# Shaping a minibinder for an Aspergillus BTB protein

The target is a BTB domain-containing protein from Aspergillus, possibly just one domain of it: MFASSDLHTLNIESPRSQYFLNPLFSDIILICDGQYFPAHRPIICLQSRYFARTIDQSLSYPEMNRTRPILLRHTPPYLLIRVLEFLYKGDYTVSSATILSAIDSGLLHENTAVTRTPNANIANAVDRDRLAIRYAACFHARVYAQAEYLVIESLHALAADRFSTALW

The starting design is an 80-residue minibinder: MSKKEKIKEKKENLEENKELTKKSLKELKEKSKKFDKEFPSEDDDYYYYDRRNRRLNIKALKMAINIFKFLIKELEEEEK

Two binder helices cover the site. Helix 1 runs past target R134, Y135 and L107 toward R73 and H74. Helix 2 crosses a largely polar stretch of the target, including H74, R142, Q146 and E148, and meets hydrophobic surface at A145, F163 and L167.

All structures and outcomes here come from computation, and none has been checked at the bench. Each mutant is compared with its parent, the best design so far, and substitutions are always in the binder.

## 1. E27S

E27, on helix 1, has no steady contact with the target. With serine there, computed binding goes up, and this mutant becomes the parent. S27 makes no lasting contact either, although binder N57 gains a hydrogen bond to target Q146. Any benefit seems to be indirect.

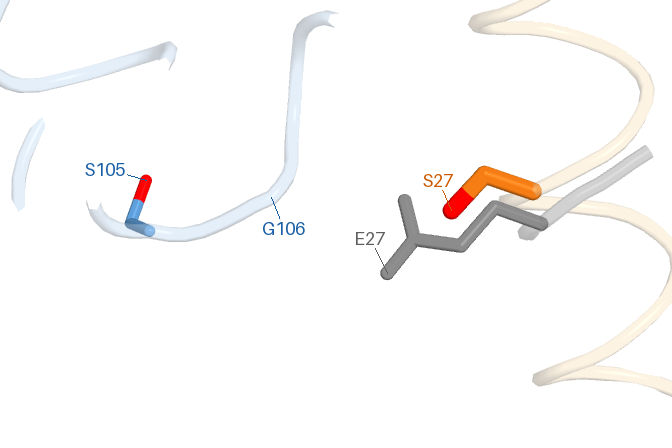
E27S near target S105 and G106, with the old side chain in gray, the new one in orange and target residues in blue. The close-ups each come from a single predicted structure, whose polar contacts are dashed; the text follows the consensus of the predictions, so the two can differ.

## 2. A60V and F68K

On helix 2, A60 rests against target A145, and F68 against target A137, F163 and L167. The mutant is predicted to bind far worse, and no reliable bound structure emerges. Valine may crowd a tight spot, or lysine may bring charge into a greasy patch; the pair cannot tell us which.

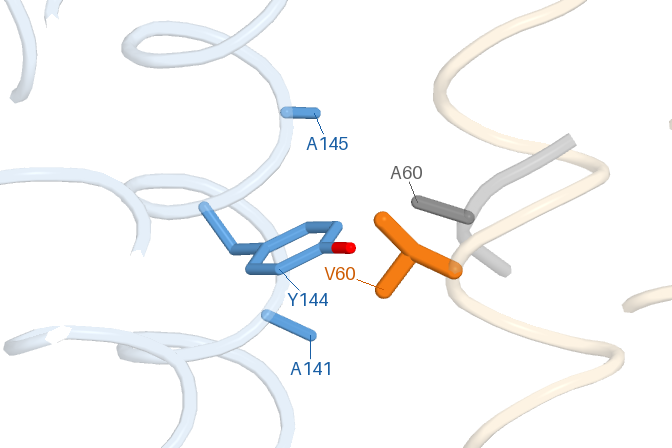
A60V beside target A141, Y144 and A145.

## 3. S24D

S24, on helix 1, only grazes target L107 and C138. Aspartate leaves predicted binding about the same, so the parent stays. D24 does form a salt bridge with target R142, but the cost of stripping water from the charges may cancel the gain.

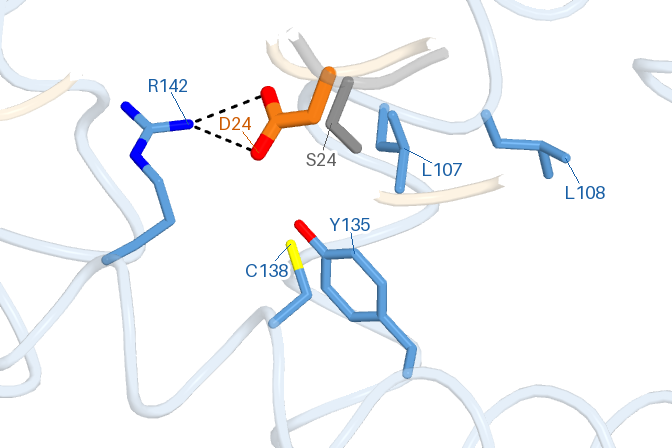
S24D among target L107, Y135, C138 and R142.

## 4. T21L and D50W

T21 on helix 1 touches target C138, while D50 on helix 2 forms a salt bridge with target R73. Computed binding drops sharply, and the binder cannot be placed with confidence. Tryptophan cannot keep that salt bridge, and either larger side chain might clash.

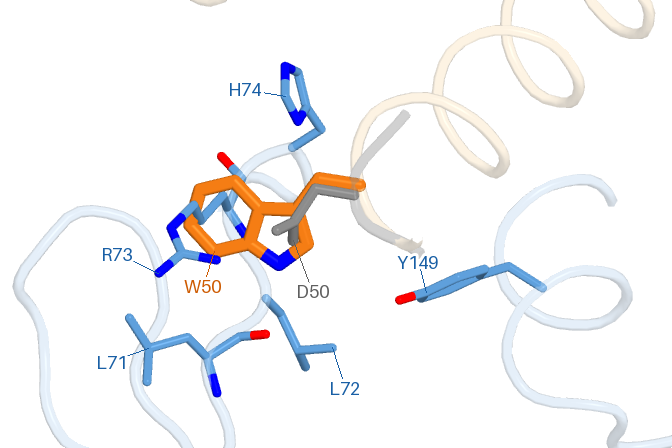
D50W laid onto the parent's pose, near target R73, H74 and Y149.

## 5. S24H and R52Y

S24 lightly brushes target L107 and C138, as helix 2's R52 does target E148 and Y149. Predicted binding is much weaker. Yet H24 lies against target L107 and Y135 and hydrogen bonds to Y135 and R142, while Y52 meets target Y149. These added contacts do not explain the loss.

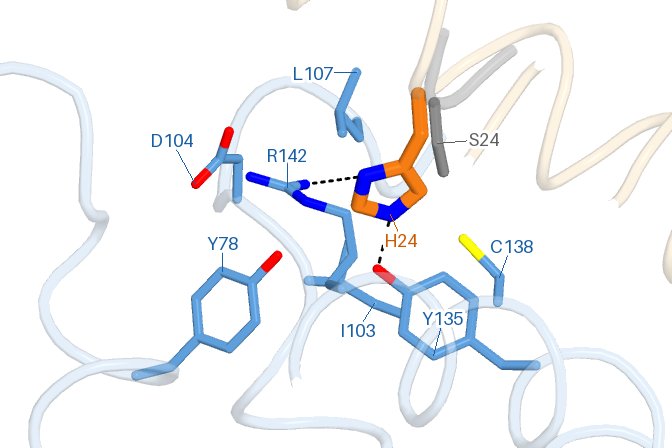
S24H with target L107, Y135 and R142.

## 6. S24D, F39E, K59R and N66A

S24 sits at the edge of target L107 and C138, and K59 on helix 2 just reaches target E148. Loop residue F39 and helix 2's N66 have no regular target partners. The combination is predicted to bind better, and all four substitutions carry forward.

D24 pairs with target R142 and hydrogen bonds to target Y135, R59 forms a salt bridge with target E148, and E39 and A66 stay off the interface. Elsewhere, binder N13, D44 and Y46 gain polar contacts. Since S24D alone made little difference, the gain probably needs at least one of the other changes.

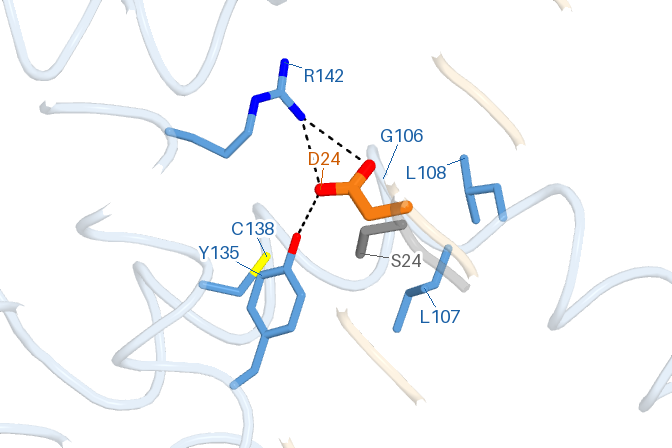
S24D facing target L108, Y135 and R142.

## 7. Y49K and F68I

Y49, on helix 2, touches target Y50 and Y149 and hydrogen bonds to target Q57. F68 covers target A137, F163 and L167. Predicted binding is stronger, making this the new parent.

K49 keeps only target Y50, and I68 only target L167. Binder D24 trades its salt bridge for packing against target L108, Y135 and C138. Removing aromatic bulk may let the helices settle better, though neither substitution can be credited alone.

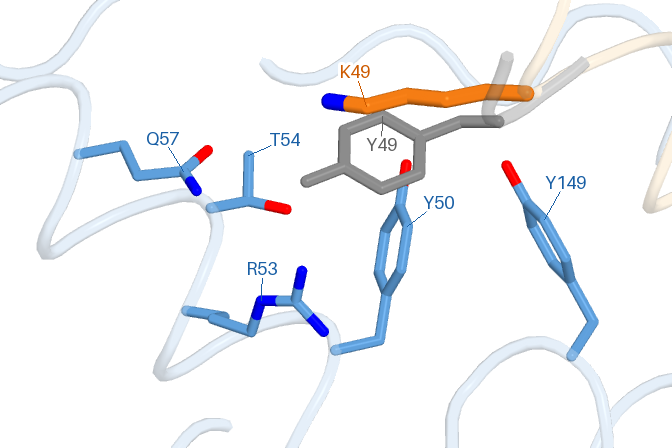
Y49K near target Y50, Q57 and Y149.

## 8. E16W

E16, on helix 1, lies along target R134 and forms a salt bridge with it. Computed binding hardly moves, and the parent is kept. W16 still leans on that arginine, and binder D24 regains its bridge to target R142, which together may offset the lost charge pair.

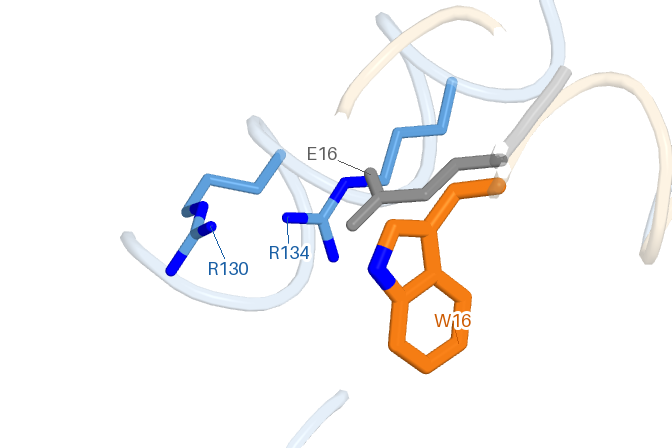
E16W beside target R130 and R134.

## 9. N53H

N53, on helix 2, hydrogen bonds to target T75 and Q146 and touches target Y149. The histidine mutant is predicted to bind about as well and is not adopted. H53 preserves those contacts and adds target H74, while nearby hydrogen bonds are both gained and lost. Either polar side chain appears able to do the job.

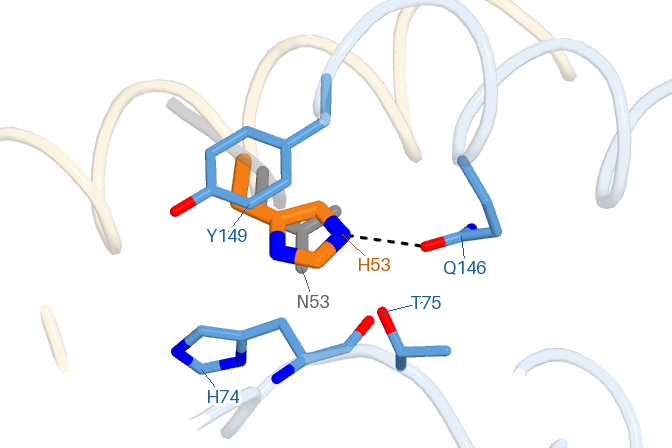
N53H among target H74, T75, Q146 and Y149.

## 10. D24W, S27E, D45W and N57T

D24 contacts target L108, Y135 and C138, S27 skims target L107, and loop residue D45 has no steady partner. N57 hydrogen bonds to target R142 and touches target A145. Computed binding goes down.

W24 spreads over target L107, Y135, C138 and R142, E27 reaches target L108 and H109, and W45 grazes target Q57. The hydrogen bonds from binder positions 24 and 57 are gone, which may outweigh the new packing. The mutant also undoes the earlier E27S.

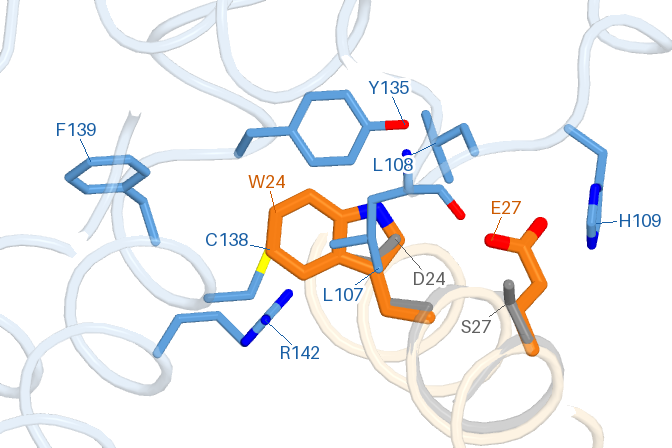
D24W and S27E near target L107, L108, H109, Y135 and R142.

## 11. D44T and A60L

In the loop, D44 forms a salt bridge with target R73, while A60 sits on target A145. This pair is predicted to bind far worse. L60 contacts target Y144 and A145, T44 has no partner, and binder D50 also loses its bridge to target R73. Leucine may wedge helix 2 out of position, but the lost charge pairs could matter as much.

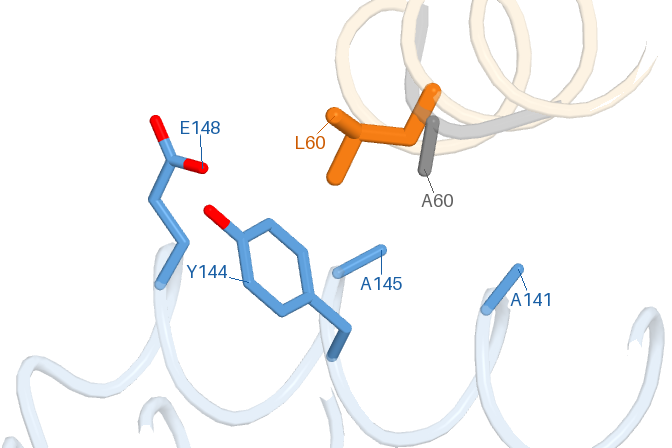
A60L against target Y144 and A145.

## 12. E16R, L56F, A60S and I68A

E16 pairs with target R134. Along helix 2, L56 touches target E148 and Y149, A60 target A145, and I68 target L167. Predicted binding falls steeply.

The binder shifts: F56 now meets target Y78 and R142, S60 hydrogen bonds to target R142, A68 scarcely reaches target F163, and R16 loses contact. Changing three packing residues at once probably spoils the fit of helix 2.

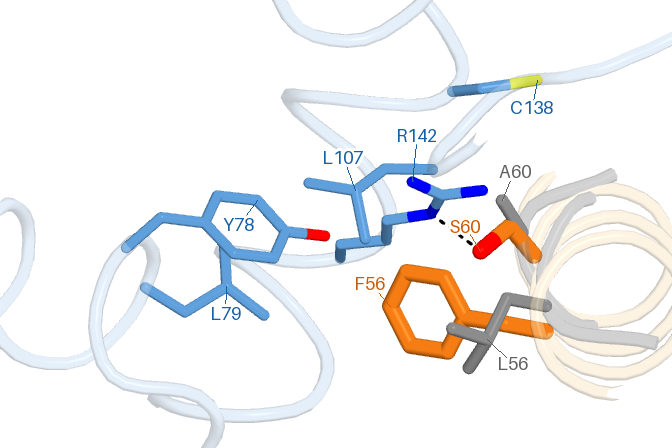
L56F and A60S near target Y78 and R142, with the parent laid onto the new pose.

## 13. L20M and K31R

On helix 1, L20 nestles against target L131, R134 and Y135, and K31 brushes target L107 and E110. Computed binding is essentially unchanged, so neither substitution is kept. M20 touches target V114 and Y135, while R31 finds no partner. Methionine seems an adequate hydrophobic stand-in.

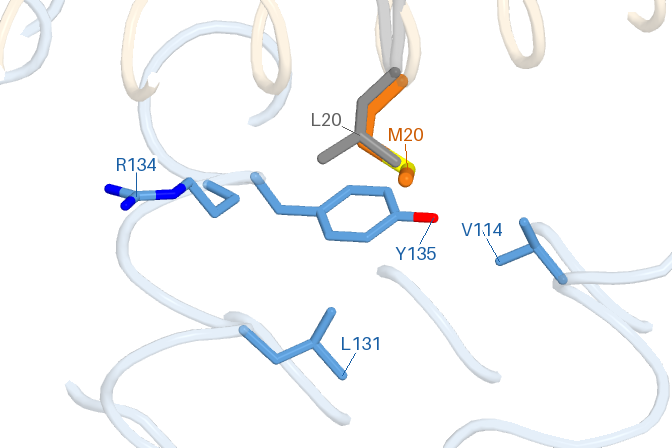
L20M among target V114, L131, R134 and Y135.

## 14. E16R, K31R, R54E and I67L

E16 bridges to target R134, and K31 has only glancing contacts. On helix 2, R54 hydrogen bonds to target H74 and I67 rests on target F163. The mutant is predicted to bind worse.

R16 puts a positive charge beside target R134, and E54 nearly lets go of target H74. L67 keeps its packing, and R31 has no contact. Charge repulsion and the lost hydrogen bond are both plausible causes.

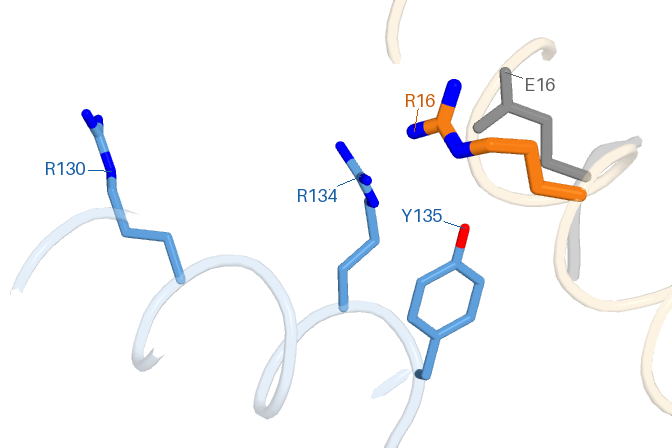
E16R near target R130, R134 and Y135.

## 15. L20V and Y47I

L20 contacts target L131, R134 and Y135, while helix 2's Y47 just touches target R73. Predicted binding holds level, and the parent stays. V20 retains target R134 and Y135, and I47 is out of contact. Binder N17 gains hydrogen bonds to the target backbone, perhaps making up for contacts lost by binder T21 and D24.

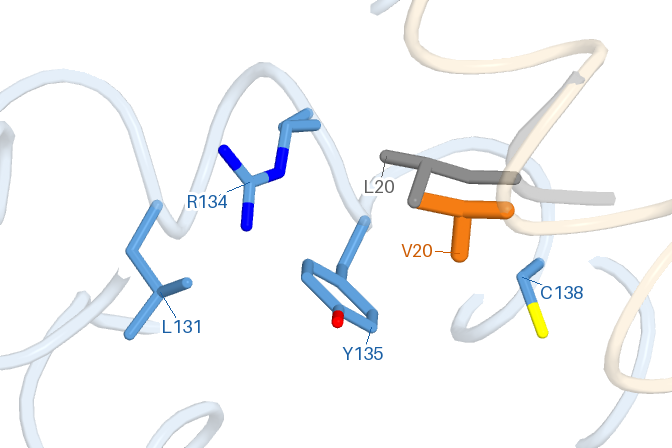
L20V with target L131, R134 and Y135.

## 16. L28F

L28, on helix 1, lies against target R142. With phenylalanine, predicted binding is weaker. F28 touches the same arginine, and binder D24 regains its salt bridge, so the contacts offer no clear explanation. The rigid ring may simply fit less well.

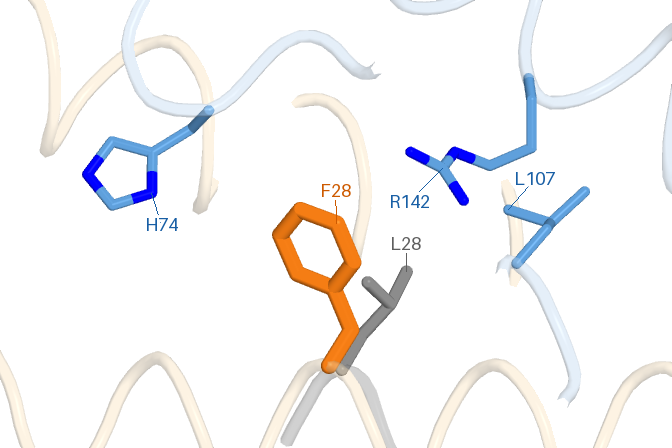
L28F near target H74, L107 and R142.

## 17. L14V, L28W, R59K and I67V

L14 on helix 1 touches target L167, L28 target R142, and I67 target F163, while R59 pairs with target E148. Computed binding goes far down, leaving no trustworthy pose to inspect. Tryptophan may be too bulky, in line with L28F, and the two valines may leave hydrophobic gaps.

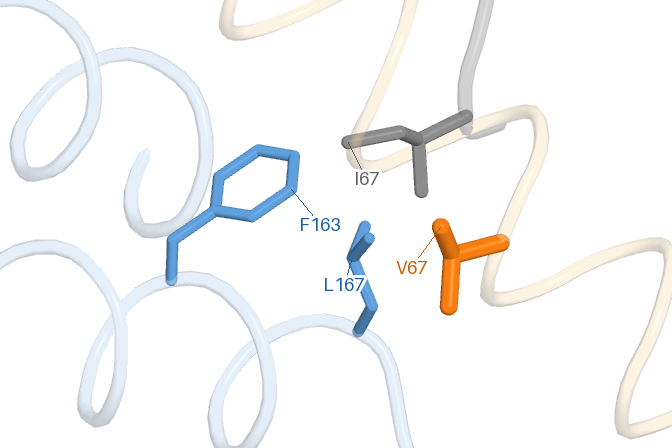
I67V laid onto the parent's pose, beside target F163 and L167.

## What this target wants

The best design is mutant 7, which is predicted to bind far better than the start and has a confidently modelled interface. It carries S24D, E27S, F39E, Y49K, K59R, N66A and F68I.

Its sequence is: MSKKEKIKEKKENLEENKELTKKDLKSLKEKSKKFDKEEPSEDDDYYYKDRRNRRLNIRALKMAIAIIKFLIKELEEEEK

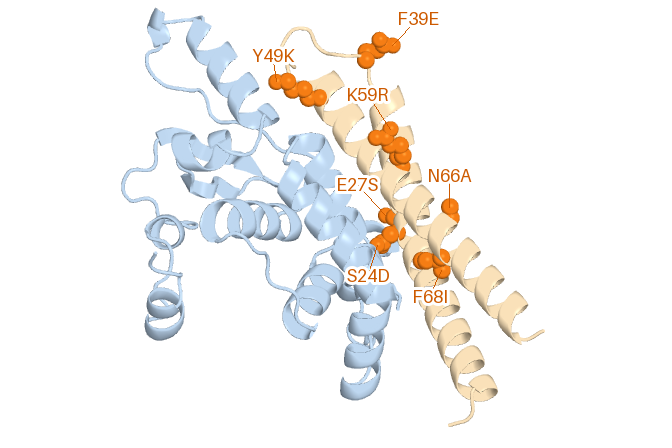
The final complex, with the target in pale blue, the binder in pale orange and side chains that differ from the start as orange spheres.

The predictions favor a binder face of modest aliphatic side chains. A60 sits on target A145, with L56 nearby on target E148 and Y149. Binder L14, A64, I67, I68 and L71 cover the patch at target F163, L167 and W168. On helix 1, position 28 prefers leucine to phenylalanine, while position 20 appears to accept leucine, methionine or valine.

Around that face, the favored design matches the target's polar groups. Acidic D44 and D50 meet target R73, and R59 meets target E148. Hydrogen bonds run from D24 to target Y135, R54 to target H74, N57 to target R142, and asparagine or histidine at 53 to target T75 and Q146. Position 16 takes glutamate or tryptophan against target R134.

The predictions argue against aromatic bulk at binder position 28. More tentatively, because these changes came in groups, they discourage replacing A60, putting lysine or alanine at 68, placing a ring at 24 or arginine at 16, and removing the acids that face target R73.